Biochemist: The target is a YkgJ family cysteine cluster protein from a Deltaproteobacteria bacterium.

Target sequence: MSLDEFDSREIRCPRLGGEVNFKYCRTSEPPFCHRIIVCWAERMDIGTFLAENFTPEEIRSGLEKKSGDKLSQLLNIAAKSKS

Starting nanobody, numbered sequentially along the chain: EVQLVESGGGLVQPGGSLRLSCAASDYIFRNYGSGWYRQAPGKGREFVAAINRGGGTAYADSVKGRFTISRDNSKNTVYLQMNSLRAEDTAVYYCAALSHSYYGEDYWGQGTQVTVSS

The predicted pose of the binder on its target:
């Protein structure tokens, strides 16, 4: 499967409240949206797509559930705005 | 300071076009997705369109086919091209920096008024 083969397929994204294309999901939350399997499993062979286009470490990192850490986000923004 | 600056709003006749711009800091542009939301008087804020750094896009059903979101990475700017405008598109349009995290905070611009009236 090539990286862009499914880019035009669409689903409804509950976070945005609208329809997204697959390109949005595979390029969000580097390396991809952490919900990508949950959202796309009934539309495509998402497991094979990920295995063919991402390293095992990227897949593990990308599927890891991440909580918002408000303090960490604020500190990161503040550090970057100083440069 | 983190800022999103919208421009390009105005008054336009039905069927007309406008292009909105949203300039962002380099940090925000690199680390957040970009989107447009709108709010008409007496209504809640409504999703319009989104684009991420990889070029993936999303559109609300009410604007799909009429509005196009794009980004210019060299200028840290996101555009919303609005064609075939209708009276129901009248709203304040907000640029948004959309967090990658489910629980992360989004950041919002101050808004630009779009009025579609004959």
């Amino acid at each position: 499967m090539s990286l862009d083969e499914f880019d035009s397929r669409e689903i409804r994204c509950p976070r945005l409240g609208g329809e997204v294309n697959f390109k949005y999901c595979r390029t969000s939350e580097p390396p991809f949206c952490h919900r990508i399997i949950v959202c796309w499993a009934e539309r495509m062979d998402i497991g094979t797509f990920l295995a063919e286009n991402f390293t095992p470490e990227e897949i593990r990192s990308g599927l890891e559930k991440k909580s918002g850490d408000k303090l960490s986000q604020l500190l990161n923004i503040a550090a970057k705005s100083k440069s | 300071e983190v800022q999103l600056v919208e421009s390009g709003g105005g008054l336009v006749q039905p069927g007309g076009s406008l292009r909105l711009s949203c300039a962002a800091s380099d940090y925000i542009f690199r680390n957040y997705g970009s989107g447009w939301y709108r709010q008409a008087p007496g209504k809640g804020r409504e999703f319009v369109a989104a684009i991420n750094r990889g070029g993936g896009t999303a559109y609300a059903d009410s604007v799909k086919g009429r509005f196009t979101i794009s980004r210019d990475n060299s200028k840290n700017t996101v555009y919303l091209q609005m064609n075939s405008l209708r009276a129901e598109d009248t709203a304040v349009y907000y640029c948004a920096a959309l967090s990658h995290s489910y629980y992360g905070e989004d950041y919002w611009g101050q808004g630009t008024q779009v009025t579609v009236s004959s």

Structural biologist: All the structures and binding effects are computed rather than measured, so they may be mistaken.

Biochemist: What does Gly56Arg, in the nanobody's CDR2, do?

Structural biologist: It ranks far worse than the starting design. Gly56 lies in light contact with target Asn21, Lys23, Tyr24 and Thr27, and with arginine there the nanobody has no reliable placement. The long, positive side chain may be crowded, or repelled by target Lys23. The starting design remains the parent sequence, on which mutations are made.

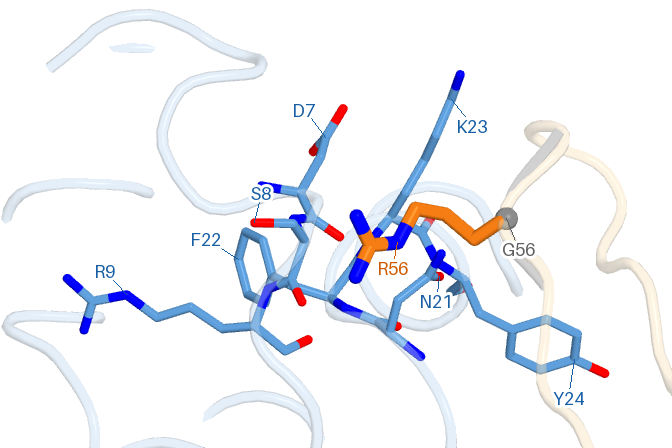
Gly56Arg laid onto the parent's pose, with the old residue gray, the new one orange, and target residues including Asn21, Lys23 and Tyr24 blue. Each close-up shows one of several predicted models, with close polar atoms joined by dashes; some don't hold up in repeat predictions, and the text doesn't count them.

Biochemist: What about Ala58Asn in CDR2 with Gly104Asp in CDR3?

Structural biologist: The pair is a large predicted loss. Ala58 rests against target Val20, while Gly104 has no consistent partner, and the variant's pose is uncertain. A larger, polar residue may suit that hydrophobic spot poorly, but either mutation could be responsible.

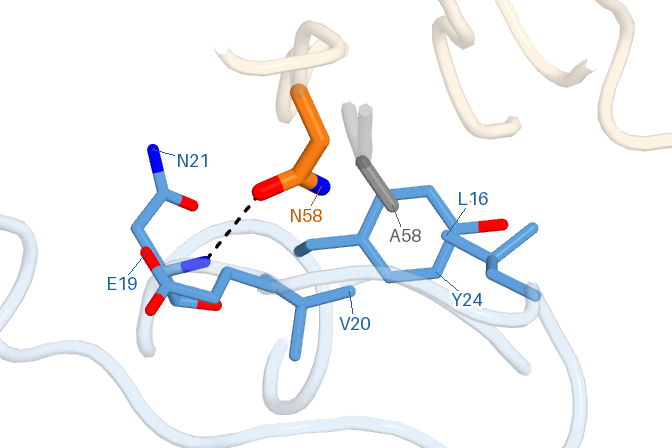
Ala58Asn with target Leu16, Glu19, Val20, Asn21 and Tyr24.

Biochemist: How does His100Tyr in CDR3 fare?

Structural biologist: It ranks about the same. His100 only grazes target Ser28, Glu29 and Pro30, whereas tyrosine packs against the first two. Elsewhere, binder Phe47 gains contact with target Gly17, and binder Asp61 loses its salt bridge to target Arg12. These changes may offset each other, and the mutation is not kept.

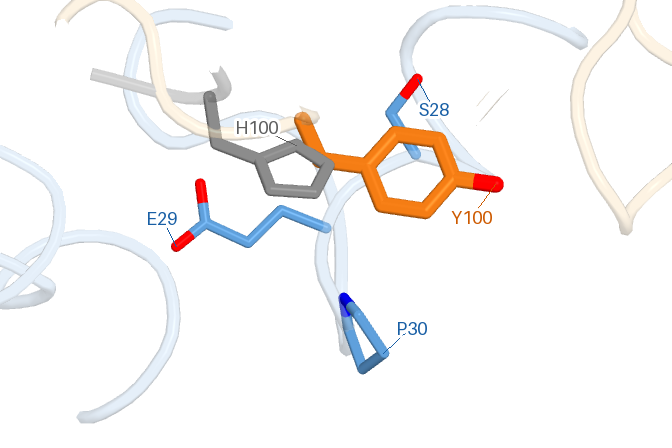
His100Tyr with target Ser28, Glu29 and Pro30.

Biochemist: And Tyr103Asn, in the same loop?

Structural biologist: It is predicted to be harmless, but brings no gain. Tyr103 merely brushes target Gly68, and asparagine makes no lasting contact, so the ring seems to contribute little in this pose. The parent sequence stays.

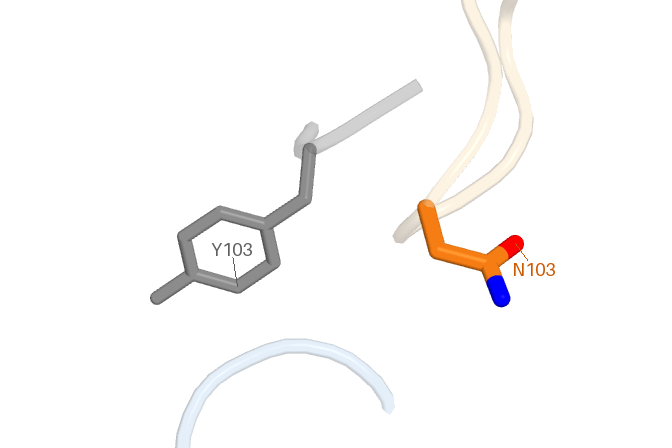
Tyr103Asn, with the parent nanobody laid onto the variant's pose.

Biochemist: What happens with Asn52His in CDR2?

Structural biologist: Predicted affinity is lower. Asn52 hydrogen-bonds to the target's Tyr24 backbone, Thr27 and Ser28, and packs against Tyr24 and Thr27. The histidine variant has no dependable pose. Histidine can form hydrogen bonds too, but its ring probably cannot match the geometry of the small amide.

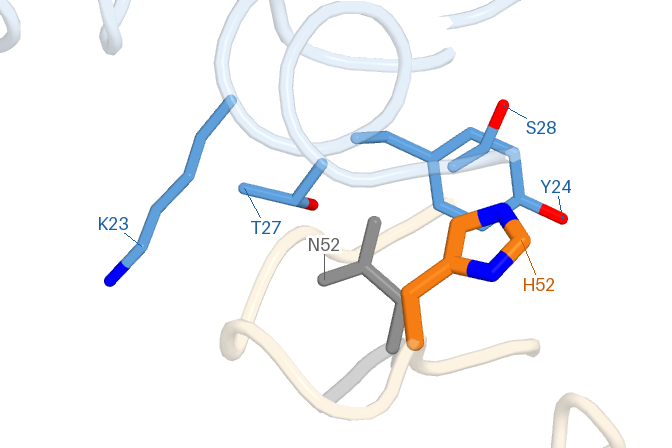
Asn52His with target Lys23, Tyr24, Thr27 and Ser28.

Biochemist: And Asn52Lys together with Tyr103Asp?

Structural biologist: That variant ranks worse, and how it sits on the target is unclear. Lysine is longer than asparagine and its side chain cannot accept hydrogen bonds, so it probably disrupts the network around target Thr27. Tyr103Asp replaces only a faint contact with target Gly68, though its new charge could also matter.

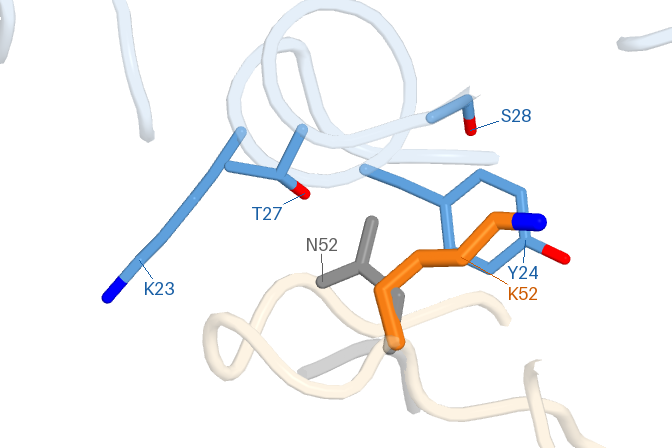
Asn52Lys with target Lys23, Tyr24, Thr27 and Ser28.

Biochemist: What do Gly56Val in CDR2 and Ser99Arg in CDR3 do?

Structural biologist: This variant is predicted to bind far better. Val56 packs against target Lys23, Tyr24 and Thr27, which glycine hardly reaches. Arg99 makes a backbone hydrogen bond to target Arg15, which serine only skims. The pose also shifts: binder Tyr37 hydrogen-bonds to the backbone of target Leu16, and binder Asn52 and Arg53 settle against target Ser28 and Pro30, respectively, while binder Thr57 loses its hydrogen bonds to target Asn21.

A compact hydrophobic side chain plausibly fills the space glycine leaves, but neither mutation can be credited alone. Both enter the parent sequence.

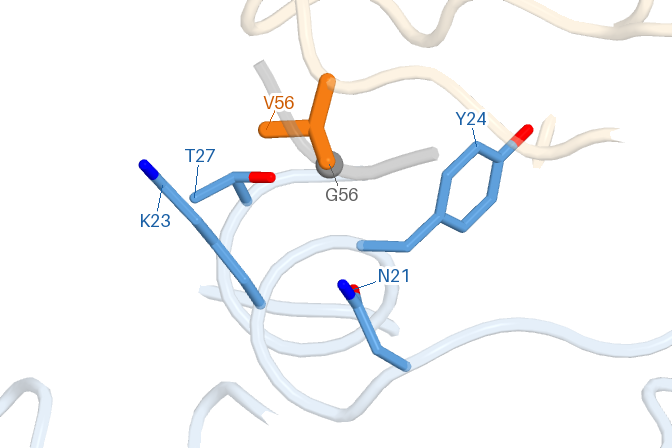
Gly56Val with target Asn21, Lys23, Tyr24 and Thr27.

Biochemist: On that parent, what is the effect of Asn52Phe?

Structural biologist: It is predicted to be very harmful. Asn52 still hydrogen-bonds to the target's Tyr24 backbone, Thr27 and Ser28 in the shifted pose. Phenylalanine adds bulk and its ring cannot replace those bonds, which may be why no convincing complex emerges.

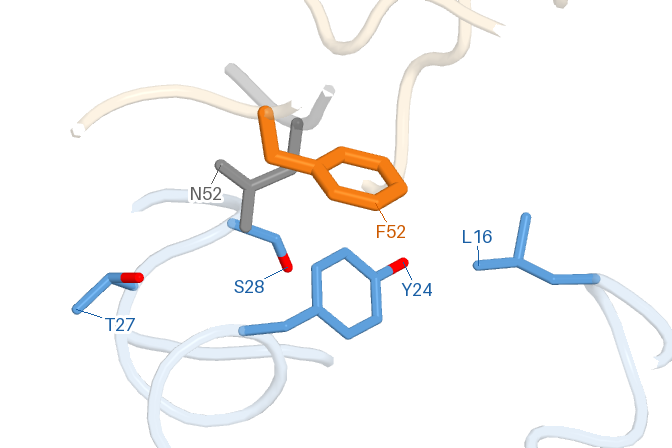
Asn52Phe with target Leu16, Tyr24, Thr27 and Ser28.

Biochemist: How about Thr57Leu and Tyr59Arg in CDR2, with Tyr102Arg in CDR3?

Structural biologist: Predicted affinity is essentially unchanged. Before and after, position 57 only brushes target Tyr24, position 59 target Glu19, and position 102 target His34. Arg102 also grazes target Lys66. Arg59 forms no salt bridge despite the nearby glutamate, so these positions look peripheral in this parent. None of the mutations is kept.

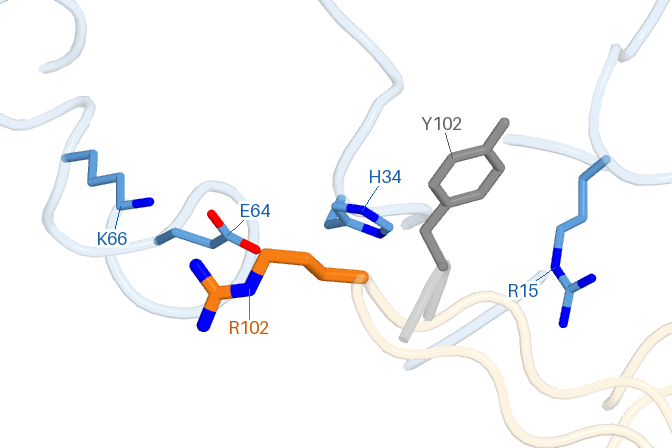
Tyr102Arg with target Arg15, His34, Glu64 and Lys66.

Biochemist: What comes of Gly33Ser and Ser34Asn in CDR1, plus Gly54Glu in CDR2?

Structural biologist: Together they rank better. Glu54 packs against target Thr27, where glycine makes only slight contact. Ser33 begins to reach target Tyr24 and Ser28, while binder position 34 has no steady partner either way. Binder Leu98 gains packing with target Arg15 and Leu16, and binder Tyr27 hydrogen-bonds to target Asp69. In exchange, binder Ala50 and Ala58 lose their packing with target Tyr24, and binder Ser101 its backbone hydrogen bond to target Glu29.

The new packing may outweigh those losses, although each mutation's share is unknown. All three join the parent sequence.

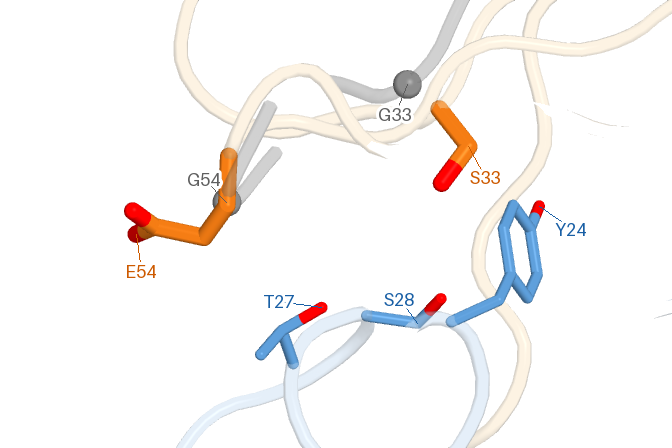
Gly54Glu and Gly33Ser with target Tyr24, Thr27 and Ser28.

Biochemist: What if Val56Asp is combined with the reversions Glu54Gly and Arg99Ser?

Structural biologist: The result is predicted to bind worse. Locally, CDR2 looks well accommodated: Asp56 forms a salt bridge with target Lys23, and both it and the Gly54 backbone hydrogen-bond to target Thr27. Ser99, however, gives up arginine's backbone hydrogen bond to target Arg15, packing with Glu29 and salt bridge with Asp69. Binder Asn52 also loses its hydrogen bond to target Ser28, and binder Arg53 its packing with target Pro30.

Losing Arg99 is a plausible cause, as is the cost of stripping water from Asp56, but this variant cannot separate them. The parent sequence stays.

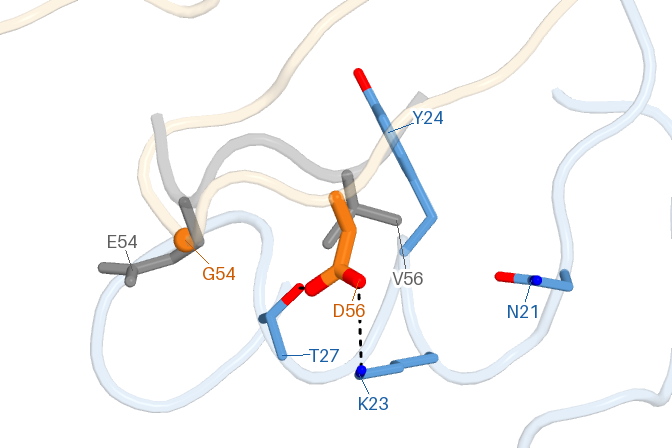
Val56Asp and Glu54Gly with target Asn21, Lys23, Tyr24 and Thr27.

Biochemist: How do Ser33Lys and Val56Pro compare with the parent?

Structural biologist: They rank far worse. Lys33 trades serine's light contacts for a salt bridge with target Glu29, and Pro56 covers target Lys23 and Tyr24 as valine does, along with Thr27. But the pose moves, and binder Tyr27 and Asn52 lose their hydrogen bonds to target Asp69 and Ser28, while binder Leu98 loses packing with target Arg15. Lysine's length or proline's constrained backbone may displace the loops, at a cost that new salt bridging does not repay.

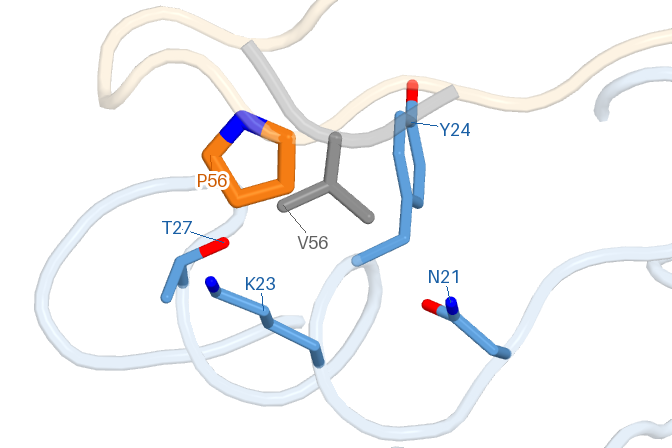
Val56Pro with target Asn21, Lys23, Tyr24 and Thr27.

Biochemist: What does Leu98Met in CDR3 do?

Structural biologist: Predicted affinity is higher. Both residues lie against target Arg15 and Leu16, so the contact changes are elsewhere. Binder Arg99 gains a salt bridge with target Glu29, and binder Arg53 and His100 pack against target Ser28. Binder Tyr27 loses its hydrogen bond to target Asp69, and His100 its packing with target Cys33. Flexible, unbranched methionine may let the neighboring residues settle more closely. Met98 is carried into the parent sequence.

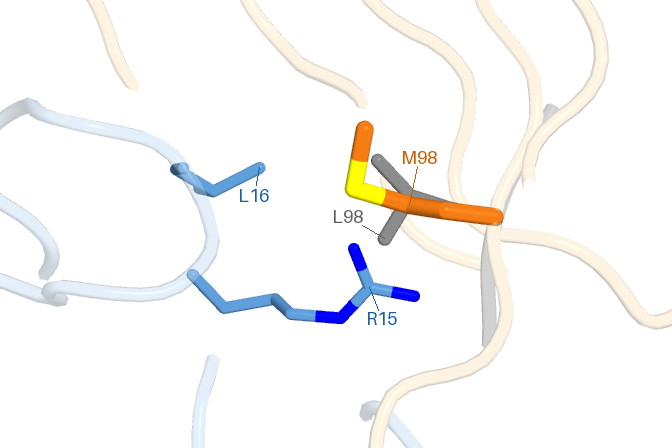
Leu98Met with target Arg15 and Leu16.

Biochemist: And Asn52Tyr in CDR2?

Structural biologist: That is a large predicted loss. Here Asn52 hydrogen-bonds to the target's Tyr24 backbone and Thr27, whereas the tyrosine variant cannot be placed with confidence. As with histidine, lysine and phenylalanine, the likely difficulty is a larger side chain in a tight polar site.

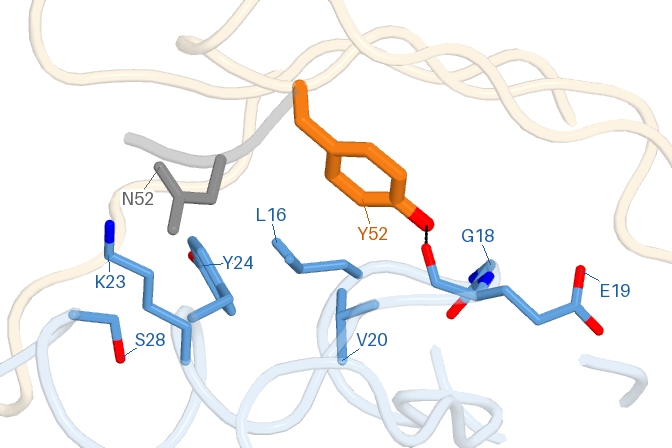
Asn52Tyr with target residues including Leu16, Val20, Tyr24 and Ser28.

Biochemist: What about Glu54Gln and Tyr59Lys in CDR2, with Ser101Tyr in CDR3?

Structural biologist: This variant is predicted to bind far worse. Gln54 keeps the packing with target Thr27, and position 59 still only skims target Glu19. Ser101, though, ties CDR3 to target Glu29, His34 and Lys66 through hydrogen bonds involving backbone atoms. Tyr101 leans on Glu29 and Lys66 but makes none of those bonds. Binder Ser33 also loses a hydrogen bond to target Tyr24, and Met98 its packing with target Arg15. The bulky tyrosine is the likeliest cause, though it is not isolated.

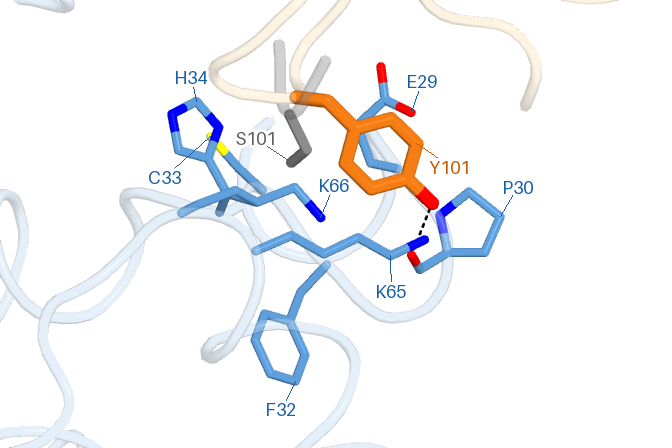
Ser101Tyr with target residues including Glu29, His34 and Lys66.

Biochemist: How do Met98Trp, His100Asn and Tyr103Gln, all in CDR3, fare?

Structural biologist: Predicted affinity is much lower. Trp98 still covers target Arg15 and Leu16. In this parent, His100 nestles among target Arg15, Leu16, Tyr24, Ser28 and Glu29, with hydrogen bonds to Tyr24, Glu29 and His34, and Asn100 retains only the Glu29 contacts. Gln103 stays against target Lys65 but loses tyrosine's packing and backbone pairing with Lys66. Binder Arg99 also loses its bonds to target Arg15 and Glu29. The loop seems to loosen as a whole, and no single mutation can be blamed.

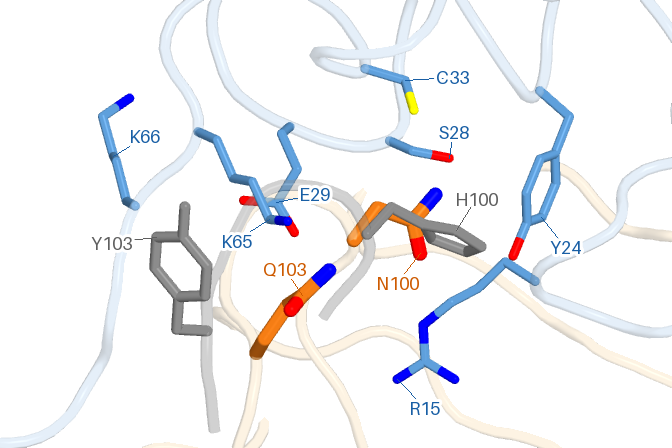
His100Asn and Tyr103Gln with target residues including Arg15, Tyr24, Glu29, Lys65 and Lys66.

Biochemist: What happens with Ala58Tyr in CDR2?

Structural biologist: It ranks far worse. The methyl group of Ala58 sits against target Val20, and with tyrosine no trustworthy pose is found. There is probably little room here, which would also fit the variant containing Ala58Asn.

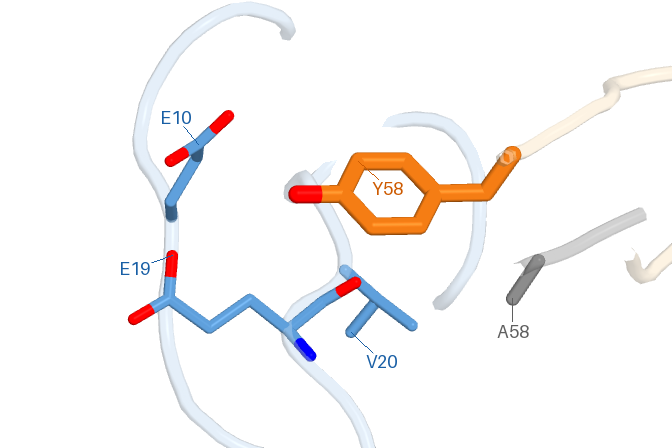
Ala58Tyr with target Glu10, Glu19 and Val20.

Biochemist: Which design ranks best overall?

Structural biologist: The one carrying Gly33Ser, Ser34Asn, Gly54Glu, Gly56Val, Leu98Met and Ser99Arg. It is predicted to bind far better than the starting nanobody, with a confidently modelled interface.

Its sequence is: EVQLVESGGGLVQPGGSLRLSCAASDYIFRNYSNGWYRQAPGKGREFVAAINREGVTAYADSVKGRFTISRDNSKNTVYLQMNSLRAEDTAVYYCAAMRHSYYGEDYWGQGTQVTVSS

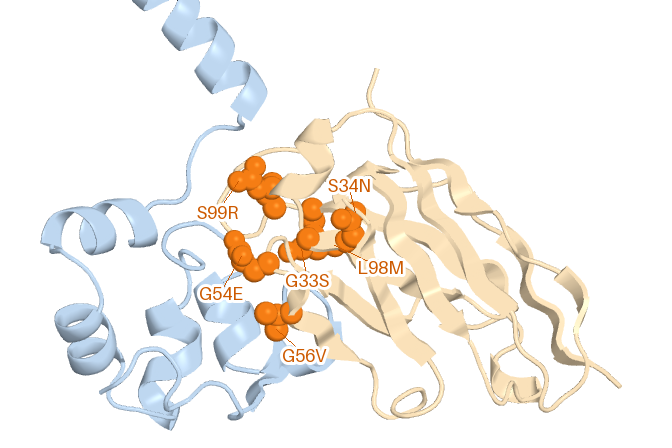
The final complex, with the target pale blue, the nanobody pale orange and the side chains that differ from the start as orange spheres.

Biochemist: So what does this target want from a binder?

Structural biologist: In CDR2, the predictions favor a close fit to the target's stretch from Val20 to Ser28. That means asparagine at binder position 52 for its hydrogen bonds and a small residue such as alanine at 58. Compact, hydrophobic Val56 against target Lys23 and Tyr24 is also favored, as are Glu54 against target Thr27 and CDR1's Ser33 beside target Tyr24, though their support comes from combined mutations.

In CDR3, they favor flexible, hydrophobic Met98 over target Arg15 and Leu16, and positive Arg99 pairing with target Glu29 and Asp69. Binder His100 and a small, polar Ser101 hydrogen-bond around target Glu29 and His34, while binder Tyr102 and Tyr103 lie along the target's Lys65 to Gly68 loop. Binder Tyr37 and Phe47 cover target Leu16, and binder Asp106 pairs with target Arg15, although no variant tests these three.

The predictions argue against larger residues at binder positions 52 and 58, arginine at 56 and, less certainly, proline at 56 or a bulky ring at 101. They also disfavor gaining a salt bridge at the expense of established hydrogen bonds and packing. Positions 100 and 103 accept substitutions in the starting pose but are closely engaged in the final one, so tolerance in one parent sequence may not carry over to another.